# Design review: an antibody Fv against a helix-turn-helix regulator

## The starting design and how it sits

The target is a helix-turn-helix transcriptional regulator from Levilactobacillus brevis, a member of a broad class of DNA-binding proteins. The binder is an antibody Fv. Every structure and outcome described here was predicted by computation; none was measured in an experiment.

Target sequence: MELAEIIGENLRVLMAISKIRVGELSTKSGISRNTITTLRKGKFKMIQTKSLQRLADCLNVTVAQLVTPFKEE

Starting design: VH: QVQLQQSGAELVKPGASVKISCKASGYKFKYHRINWVKQRPGKGLEWIGQILALIDNANYNGKFKGKATLTADKSSSTAYMQFSSLTSEDSAVYFCARYGDSEGKSFQYWGQGTTLTVSS VL: DIQMTQTTSSLSASLGDRVSISCRASQDVIDFLNWYQQKPDGTVKLLIHYANQRASGVPSRFSGSGFGTDYSLTITNLEQEDIATYFCQQYFGNPRTFGAGTKLEIK

The predicted pose of the binder on its target:
């Protein structure tokens, strides 16, 4: 699985677990709704390192957790 | 039906440590954060932190870092909160709580509370 | 930390009355605000989420309103079971924080 796909899936899962919708995440992270929607699709080619850190902070995870596939055990 | 069952009341001496449990049932434990809340009489409510068992991820209110440690055991569907170096300021009722399925980031499900008394 | 202020610590009202409980945040919380009810036996119930959305099973006589820094919980047709302490809670900032509570008594 490519990195963009991992980040996209983890965003979708963590947003559902954390009960945070695109609007709230956009407001708290300062990242546009369109950018968040694109990131959630997992088809993007690049992401700013500060955006990655802001998303991790808002979701209460580390960047490492955001970029690593979740274990299913 | 979602249920959160907490361990019983604790009476401890200053300087001791204690571990409070919150056993979950009626849902897939590892996919839902367990939150912990402190209530002292007349002082209202304070959020302590949360644990997500799926990735062993704990997050703390900075006020409680170094005081409380949150863990979870997926196999027993149980979250734990451990205190160290207890003082009288730690005497309180402690709740575990979980978000609702349709209520956003609000605590729809609550444990019954665990009373901790720190007395010399 | 975002401070939540409920200036009224205790409130007395009659059955059938309308009451409003105020909650002020130290900064704009953009409707990321919950209301909880704690009964005298200590049990806690979610009443309102996202400033004005009633939680499942909550009677329509409970309503939330406000925006920015100023929020209110309104209870109409007060009933005996409404004797409780009411807490606001913001979840815009980290950590999430609660007001000190407003105790409602029926007289």
């Amino acid at each position: 699985m490519e990195l963009a796909e991992i980040i996209g899936e983890n965003l979708r899962v963590l947003m559902a677990i954390s009960k945070i919708r695109v609007g709230e995440l956009s407001t708290k992270s300062g990242i546009s709704r369109n950018t968040i929607t694109t990131l959630r699709k997992g088809k993007f080619k690049m992401i700013q390192t500060k955006s990655l850190q802001r998303l991790a902070d808002c979701l209460n995870v580390t960047v490492a957790q955001l970029v690593t596939p979740f274990k299913e055990e | 039906q979602v249920q959160l069952q907490q361990s019983g009341a604790e009476l401890v001496k200053p300087g001791a440590s204690v571990k409070i449990s919150c056993k979950a049932s009626g849902y897939k434990f590892k996919y839902h954060r367990i939150n912990w809340v402190k209530q002292r009489p007349g002082k209202g409510l304070e959020w302590i932190g949360q644990i997500l068992a799926l990735i062993d991820n704990a997050n703390y209110n900075g006020k409680f870092k170094g005081k409380a440690t949150l863990t979870a055991d997926k196999s027993s569907s149980t979250a734990y909160m451990q205190f160290s170096s207890l003082t009288s300021e730690d005497s309180a009722v402690y709740f575990c709580a979980r978000y609702g399925d349709s209520e956003g980031k609000s605590f729809q499900y609550w444990g019954q509370g665990t009373t901790l008394t720190v007395s010399s | 930390d975002i401070q939540m202020t409920q200036t009224t610590s205790s409130l007395s009202a009659s059955l059938g009355d309308r009451v409003s409980i105020s909650c002020r945040a130290s900064q704009d919380v953009i409707d990321f605000l919950n209301w909880y009810q704690q009964k005298p036996d200590g049990t806690v119930k979610l009443l309102i989420h996202y400033a004005n959305q009633r939680a499942s099973g909550v009677p329509s006589r409970f309503s939330g309103s406000g925006f920015g820094t100023d929020y209110s919980l309104t209870i109409t047709n007060l009933e005996q079971e409404d004797i409780a302490t009411y807490f606001c809670q913001q979840y815009f900032g980290n950590p999430r924080t609660f007001g000190a509570g407003t105790k409602l008594e029926i007289k």

Residues are numbered sequentially along each chain. In the starting model, the heavy chain covered most of the site. L52 packed on target I17, I55 on target Q65 and F70, and the side chains of N57 and N59 hydrogen-bonded to the backbone of target N60. Y31 reached target E72, while R33 bonded to the backbone of target L59. In CDR-H3, Y99 and K105 lay against target K19. The light chain covered the neighboring helix, with F32 on target E24 and K28, and Y91 and F92 at target K28.

## CDR-H2 and CDR-H3 at the loop edges

Round 1 tested heavy-chain N57L. It was disfavored by the calculation, and the starting design stayed the running best. N57 had hydrogen-bonded to target Q65 and to the backbone of target N60. Leucine can make neither bond, which probably explains the loss, although the new complex was not modelled confidently.

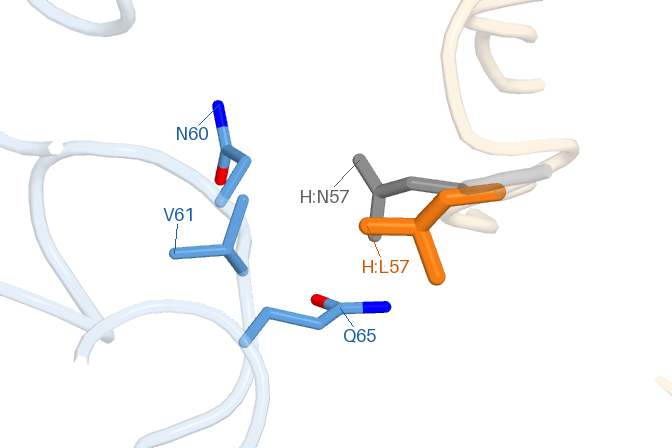
Heavy-chain N57L near target N60, V61 and Q65, with the old side chain in gray, the new one in orange and the target's residues in blue. Each close-up shows one of several predicted models, with close polar atoms joined by dashes; a bond that most other predictions lack is treated as absent in the text.

Round 2 tested heavy-chain E103D. It came out level in the prediction and was not carried forward. E103 had no steady partner, and D103 only grazed target S18 and K19. Both side chains are acidic and differ by little more than length, so a near-neutral result is unsurprising.

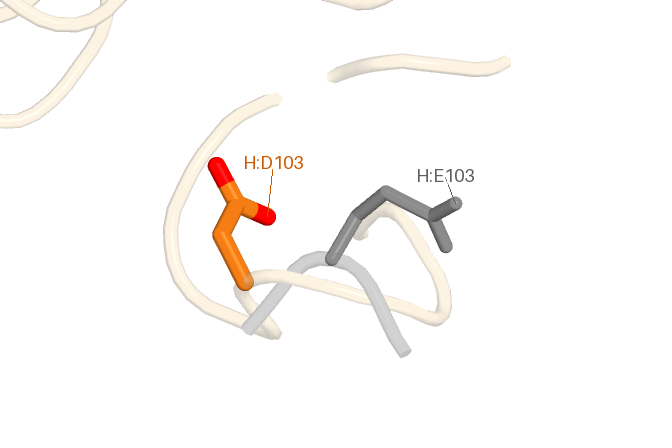
Heavy-chain E103D, with no target residue close enough to be drawn.

Round 3 tested heavy-chain K105R. It came out ahead in the prediction and became the running best. K105 had packed on target K19. R105 also touched S18 and I20, hydrogen-bonded to the backbone of K19 and formed a salt bridge with target E24. That charge pair likely outweighed the nearby positive charge of target K28, which both side chains faced.

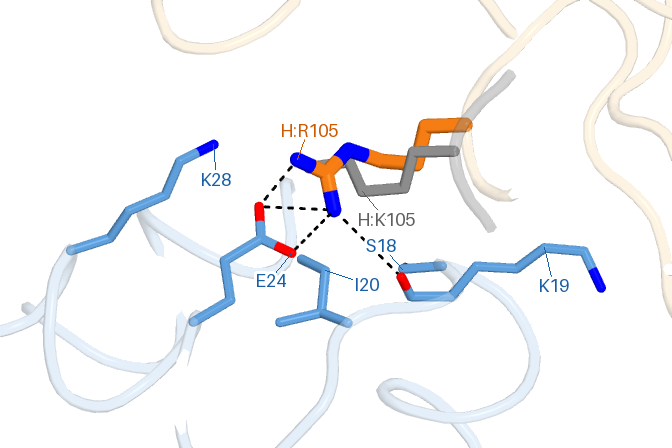
Heavy-chain K105R beside target S18, K19, I20, E24 and K28.

## CDR-H3 together with the light chain

Round 4 combined heavy-chain G100A + G104S + R105H + light-chain F92G. The set was expected to reduce affinity, so the running best was kept. R105 had held target E24, and F92 had packed on target K28. Histidine is a weaker positive partner and glycine has no side chain to pack, so either change may have contributed. With no trustworthy pose, the blame cannot be divided.

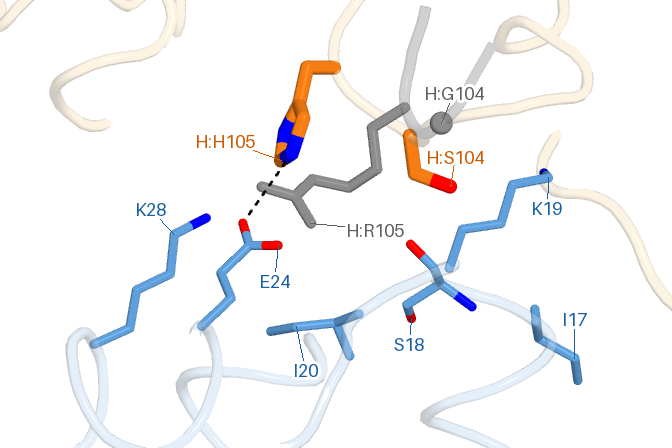
Heavy-chain R105H and G104S near target I17, S18, K19, I20, E24 and K28.

Round 5 combined heavy-chain Y31D + D101E + G104K + light-chain F92L. It fell far behind in the prediction and was dropped. G104 sat beside target K19, so a lysine there may have added repulsion between like charges. Y31 had only brushed target I17, and F92 had packed on K28. The model gave no reliable new contacts, and the four effects remain entangled.

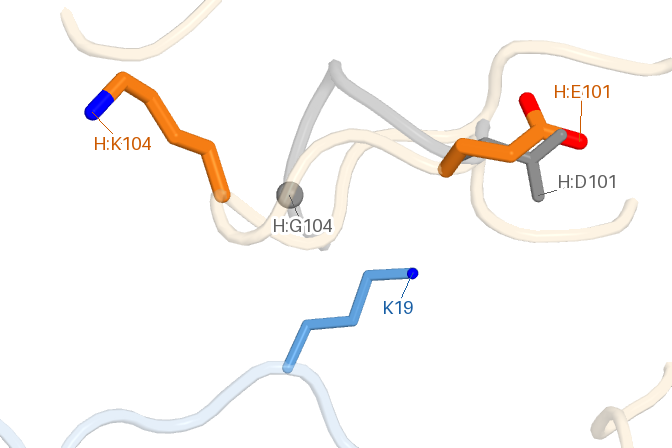
Heavy-chain G104K and D101E near target K19, with the variant laid onto the earlier design's pose.

## CDR-H2 and the neighboring loops

Round 6 tested heavy-chain Q50F. It was disfavored by the calculation, leaving the running best unchanged. Q50 had made only slight contact with target N60, whereas F50 packed against it, and heavy-chain R33 gained a hydrogen bond to target S18. The contacts improved on paper, so they do not explain the loss.

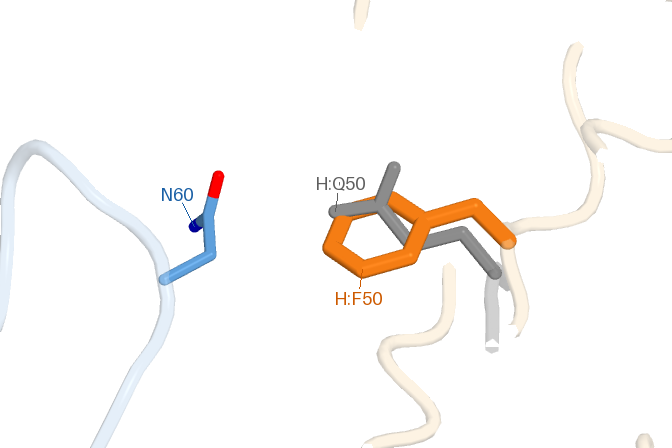
Heavy-chain Q50F beside target N60.

Round 7 combined heavy-chain R33Y + R105S + light-chain Y91E + N94F. It came out behind in the prediction and was not kept. Y33 packed on target I17, F94 packed on target N60, and heavy-chain E103 gained a salt bridge with target R21. Against that, S105 lost the salt bridge to target E24, and E91 placed a negative charge near that same residue. Poorer charge matching around E24 is a plausible reason, though no single mutation was isolated.

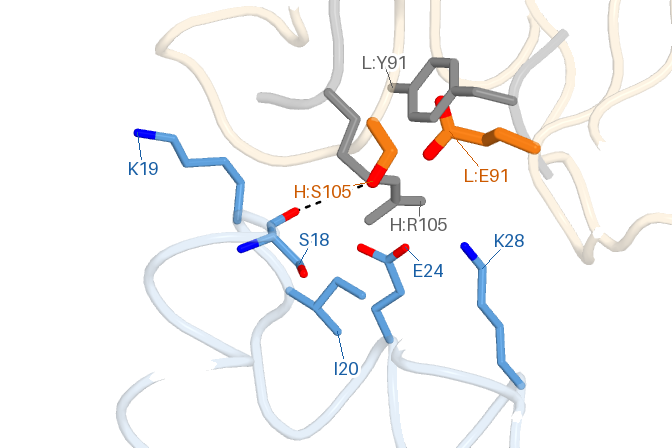
Heavy-chain R105S and light-chain Y91E near target S18, K19, I20, E24 and K28.

## The S18 contact and the acidic patches

Round 8 tested heavy-chain Y99M. It was favored by the calculation and became the running best. Y99 had lightly touched target I17, S18 and K19, while M99 packed on S18. Elsewhere, Y31 regained its bond to target E72, and R105 bonded to the backbone of S18. A slimmer, non-aromatic side chain may simply fit this spot better.

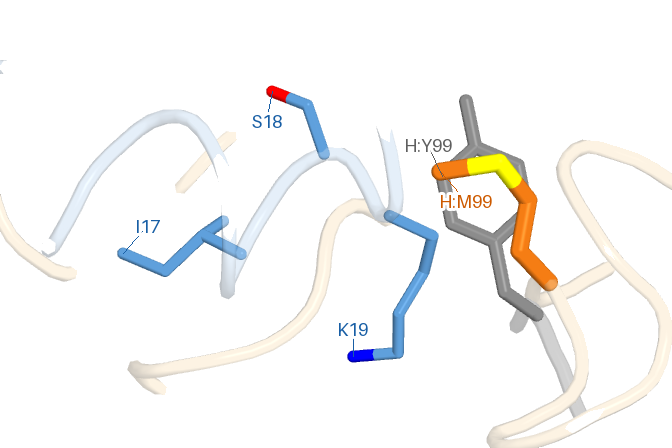
Heavy-chain Y99M near target I17, S18 and K19.

Round 9 combined heavy-chain R33S + I55N + G104D + R105I. It was strongly disfavored by the calculation, and the running best stood. R105 had paired with target E24, and I55 had packed on target F70. Isoleucine cannot form the salt bridge, and asparagine is a poorer match for an aromatic ring. Either could have hurt, but no confident complex was available to show which.

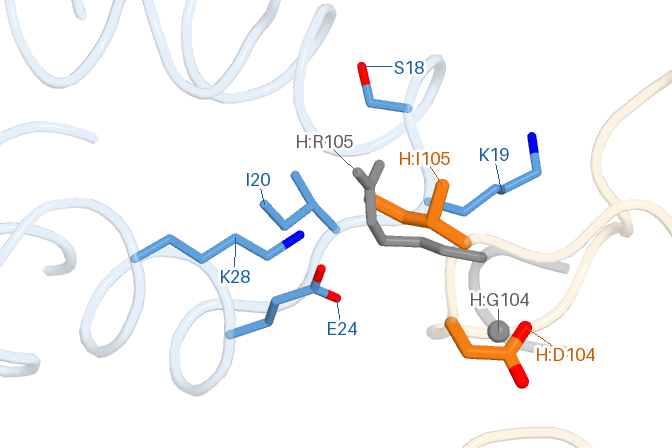
Heavy-chain R105I and G104D near target S18, K19, I20, E24 and K28, with the variant laid onto the earlier design's pose.

Round 10 combined heavy-chain Y31R + light-chain I30S + F32Q. It was expected to enhance affinity and was carried forward. R31 replaced tyrosine's hydrogen bond to target E72 with a salt bridge. Q32 gave up F32's packing on target E24, T27 and K28 for a hydrogen bond to E24, while S30 lost I30's contact with T27. Better polar matching to two acidic residues may underlie the gain, but the three mutations were not separated.

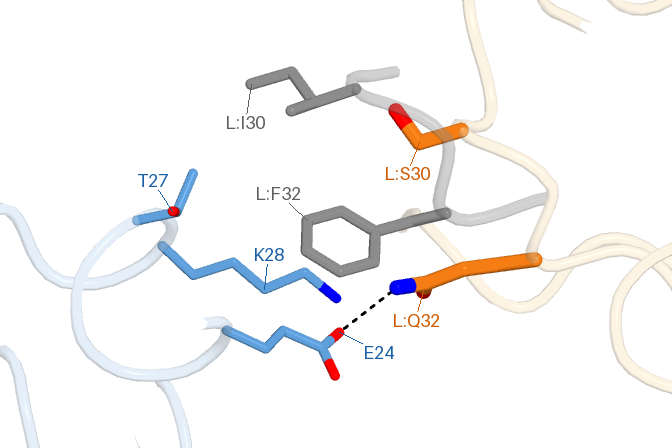
Light-chain F32Q and I30S near target E24, T27 and K28.

## I17, N60 and the center of the interface

Round 11 combined heavy-chain R33Y + E103D + light-chain D31N + N94L. It came out ahead in the prediction and became the running best. R33 had hydrogen-bonded to target S18 and to the backbone of L59; Y33 instead packed on target I17. L94 packed on target N60, which N94 had barely reached. D103 and N31 had no steady contacts. Trading charge for an aromatic ring beside I17 may have helped, but R33Y had also appeared in the losing set of round 7, so its companions matter.

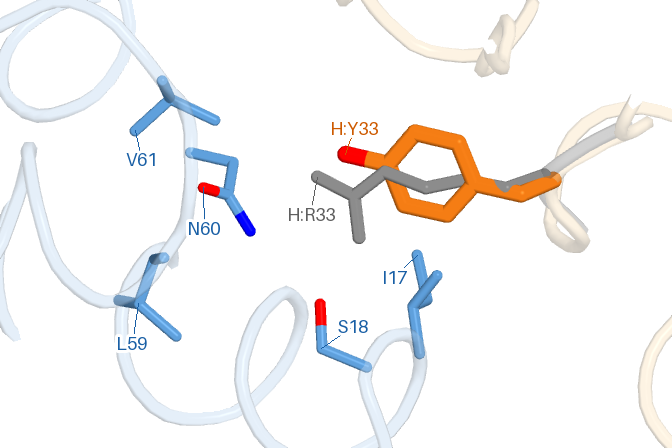
Heavy-chain R33Y near target I17, S18, L59, N60 and V61.

Round 12 combined heavy-chain L54M + D56S + light-chain F92D + L94F. It fell far behind in the prediction and was rejected. M54 kept L54's packing on target F70 and added V13 and I17, and F94 still packed on target N60. D92 formed a salt bridge with target K28 but also sat near the like charge of target E24. That repulsion may have cost something, yet the contacts do not account for so large a drop.

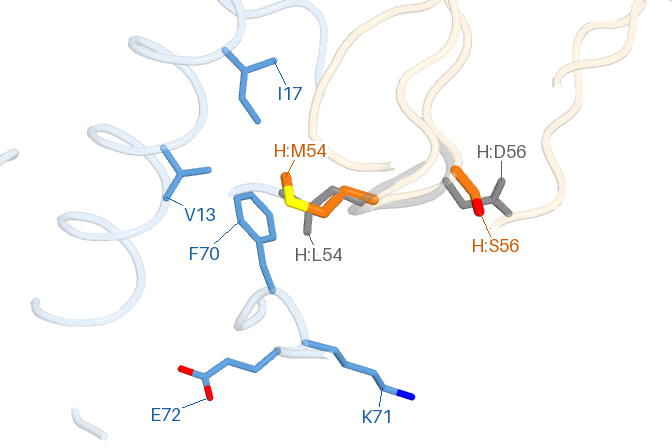
Heavy-chain L54M and D56S near target V13, I17, F70, K71 and E72.

## The CDR-H3 backbone at K19

Round 13 combined heavy-chain A58V + G100Q + S102G + light-chain G93Q. It was favored by the calculation and was carried forward. The backbones of Q100, G102 and G104 now hydrogen-bonded to target K19, replacing a similar bond from D101, and D103 gained a salt bridge with target R21. V58 and Q93 had no steady contacts. Glycine's small size may have helped the loop approach K19, though S102G was not tested alone.

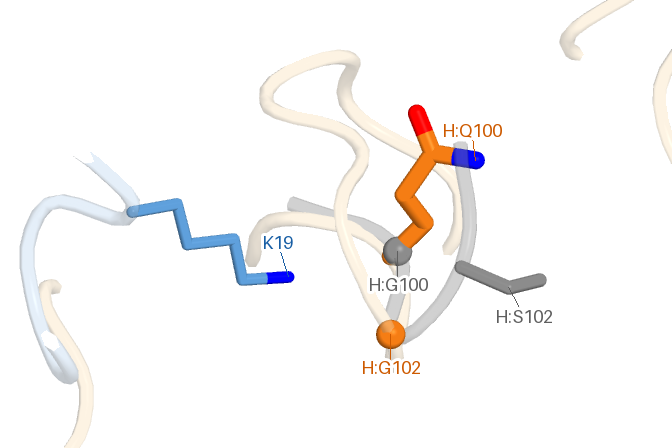
Heavy-chain G100Q and S102G beside target K19.

Round 14 combined heavy-chain L54Y + D56N + G102S. It was expected to reduce affinity, and the running best was retained. Y54 packed on target V13, I17 and F70, and the backbone of N56 bonded to target Q65. In CDR-H3, however, the backbone bonds from residues 100 and 102 to target K19 disappeared, as did D103's salt bridge with target R21. Those losses probably outweighed the added packing.

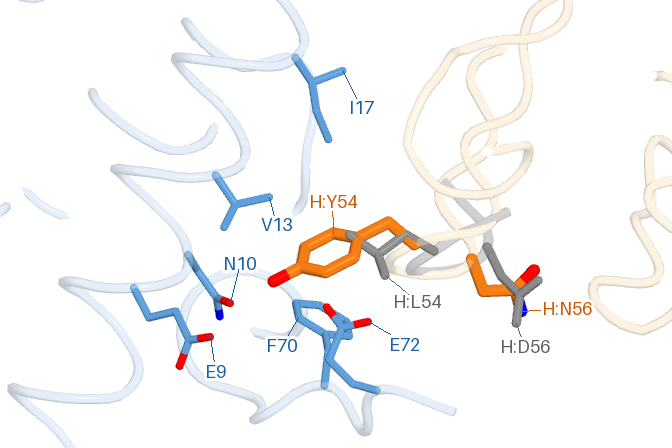
Heavy-chain L54Y and D56N near target E9, N10, V13, I17, F70 and E72.

## CDR-H1 and the charged end of CDR-H3

Round 15 combined heavy-chain R31K + N59G + D101S + D103G. It was strongly disfavored by the calculation and was not kept. N59 had hydrogen-bonded to the backbone of target N60, and D103 had paired with target R21. Glycine has no side chain to do either job, a likely part of the loss. R31K preserved the positive charge, but without a dependable pose its own effect is unknown.

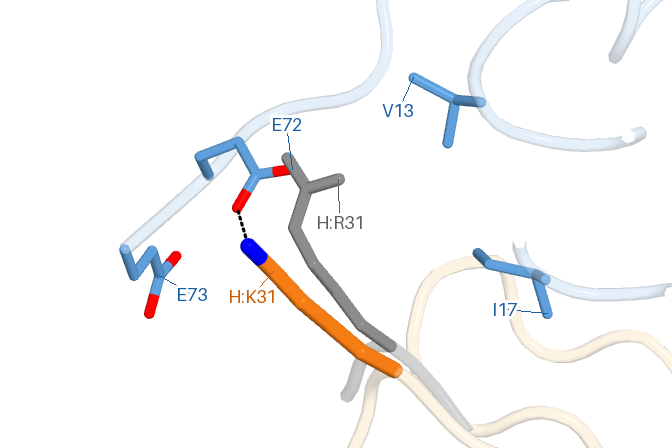
Heavy-chain R31K near target V13, I17, E72 and E73.

Round 16 combined heavy-chain R31Y + G102S + D103Y + light-chain L94F. It landed far behind in the prediction, and the running best remained in place. D103Y removed the negative charge that had faced target R21, which may have mattered most. G102 had also supplied a backbone bond to target K19. The complex was not placed confidently, so the shares cannot be assigned.

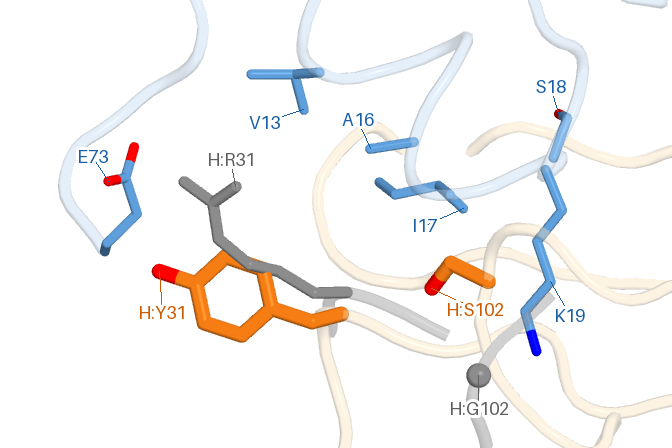
Heavy-chain R31Y and G102S near target V13, A16, I17, S18, K19 and E73, with the variant laid onto the earlier design's pose.

## The overall best design

The design from round 13 was the overall best and came out far ahead of the starting design in the prediction.

Final design: VH: QVQLQQSGAELVKPGASVKISCKASGYKFKRHYINWVKQRPGKGLEWIGQILALIDNVNYNGKFKGKATLTADKSSSTAYMQFSSLTSEDSAVYFCARMQDGDGRSFQYWGQGTTLTVSS VL: DIQMTQTTSSLSASLGDRVSISCRASQDVSNQLNWYQQKPDGTVKLLIHYANQRASGVPSRFSGSGFGTDYSLTITNLEQEDIATYFCQQYFQLPRTFGAGTKLEIK

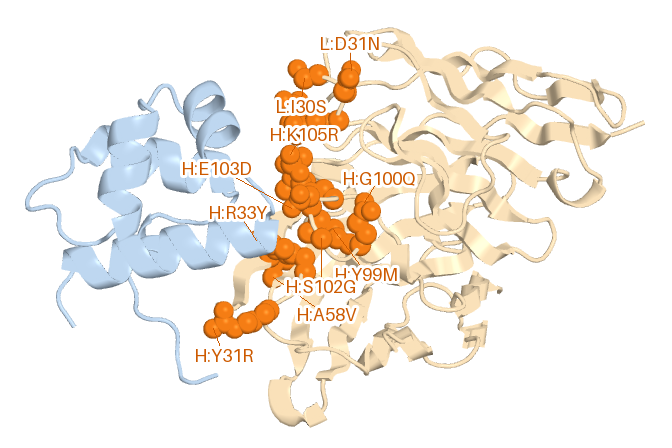
The whole final complex, with the target in pale blue, the binder in pale orange and the side chains that differ from the start as orange spheres.

## What this target wants from a binder

The predictions favor a positive side chain at heavy-chain 105 to meet target E24. Arginine beat lysine there in a direct test, and histidine, serine and isoleucine appeared only in losing sets. They also favor an acid at heavy-chain 103 facing target R21: aspartate and glutamate ranked level early on, while glycine and tyrosine came only in losing sets.

In CDR-H2, N57 should keep its amide for target N60 and Q65, since leucine alone was worse. N59 plays a similar part at N60, with less certain evidence. L52, L54 and I55 supply greasy contacts to target I17 and F70. Larger or longer side chains at 54 gained contacts, but only within losing sets.

Heavy-chain 99 favored methionine over tyrosine in a direct test. Tyrosine at 33 suits target I17 in the final model, although its record is mixed. Glycine at 102 is worth keeping for the backbone contact with target K19, as both returns to serine came in losing sets. Glycine at 104 is also the cautious choice, since serine, lysine and aspartate all appeared in losing sets.

On the light chain, the predictions favor Q32 near target E24, F92 on target K28 and L94 on target N60, but none was tested alone. Above all, avoid leaving target E24 or R21 without an opposite charge, and do not judge a mutation by added packing alone: Q50F gained contacts and still came out behind.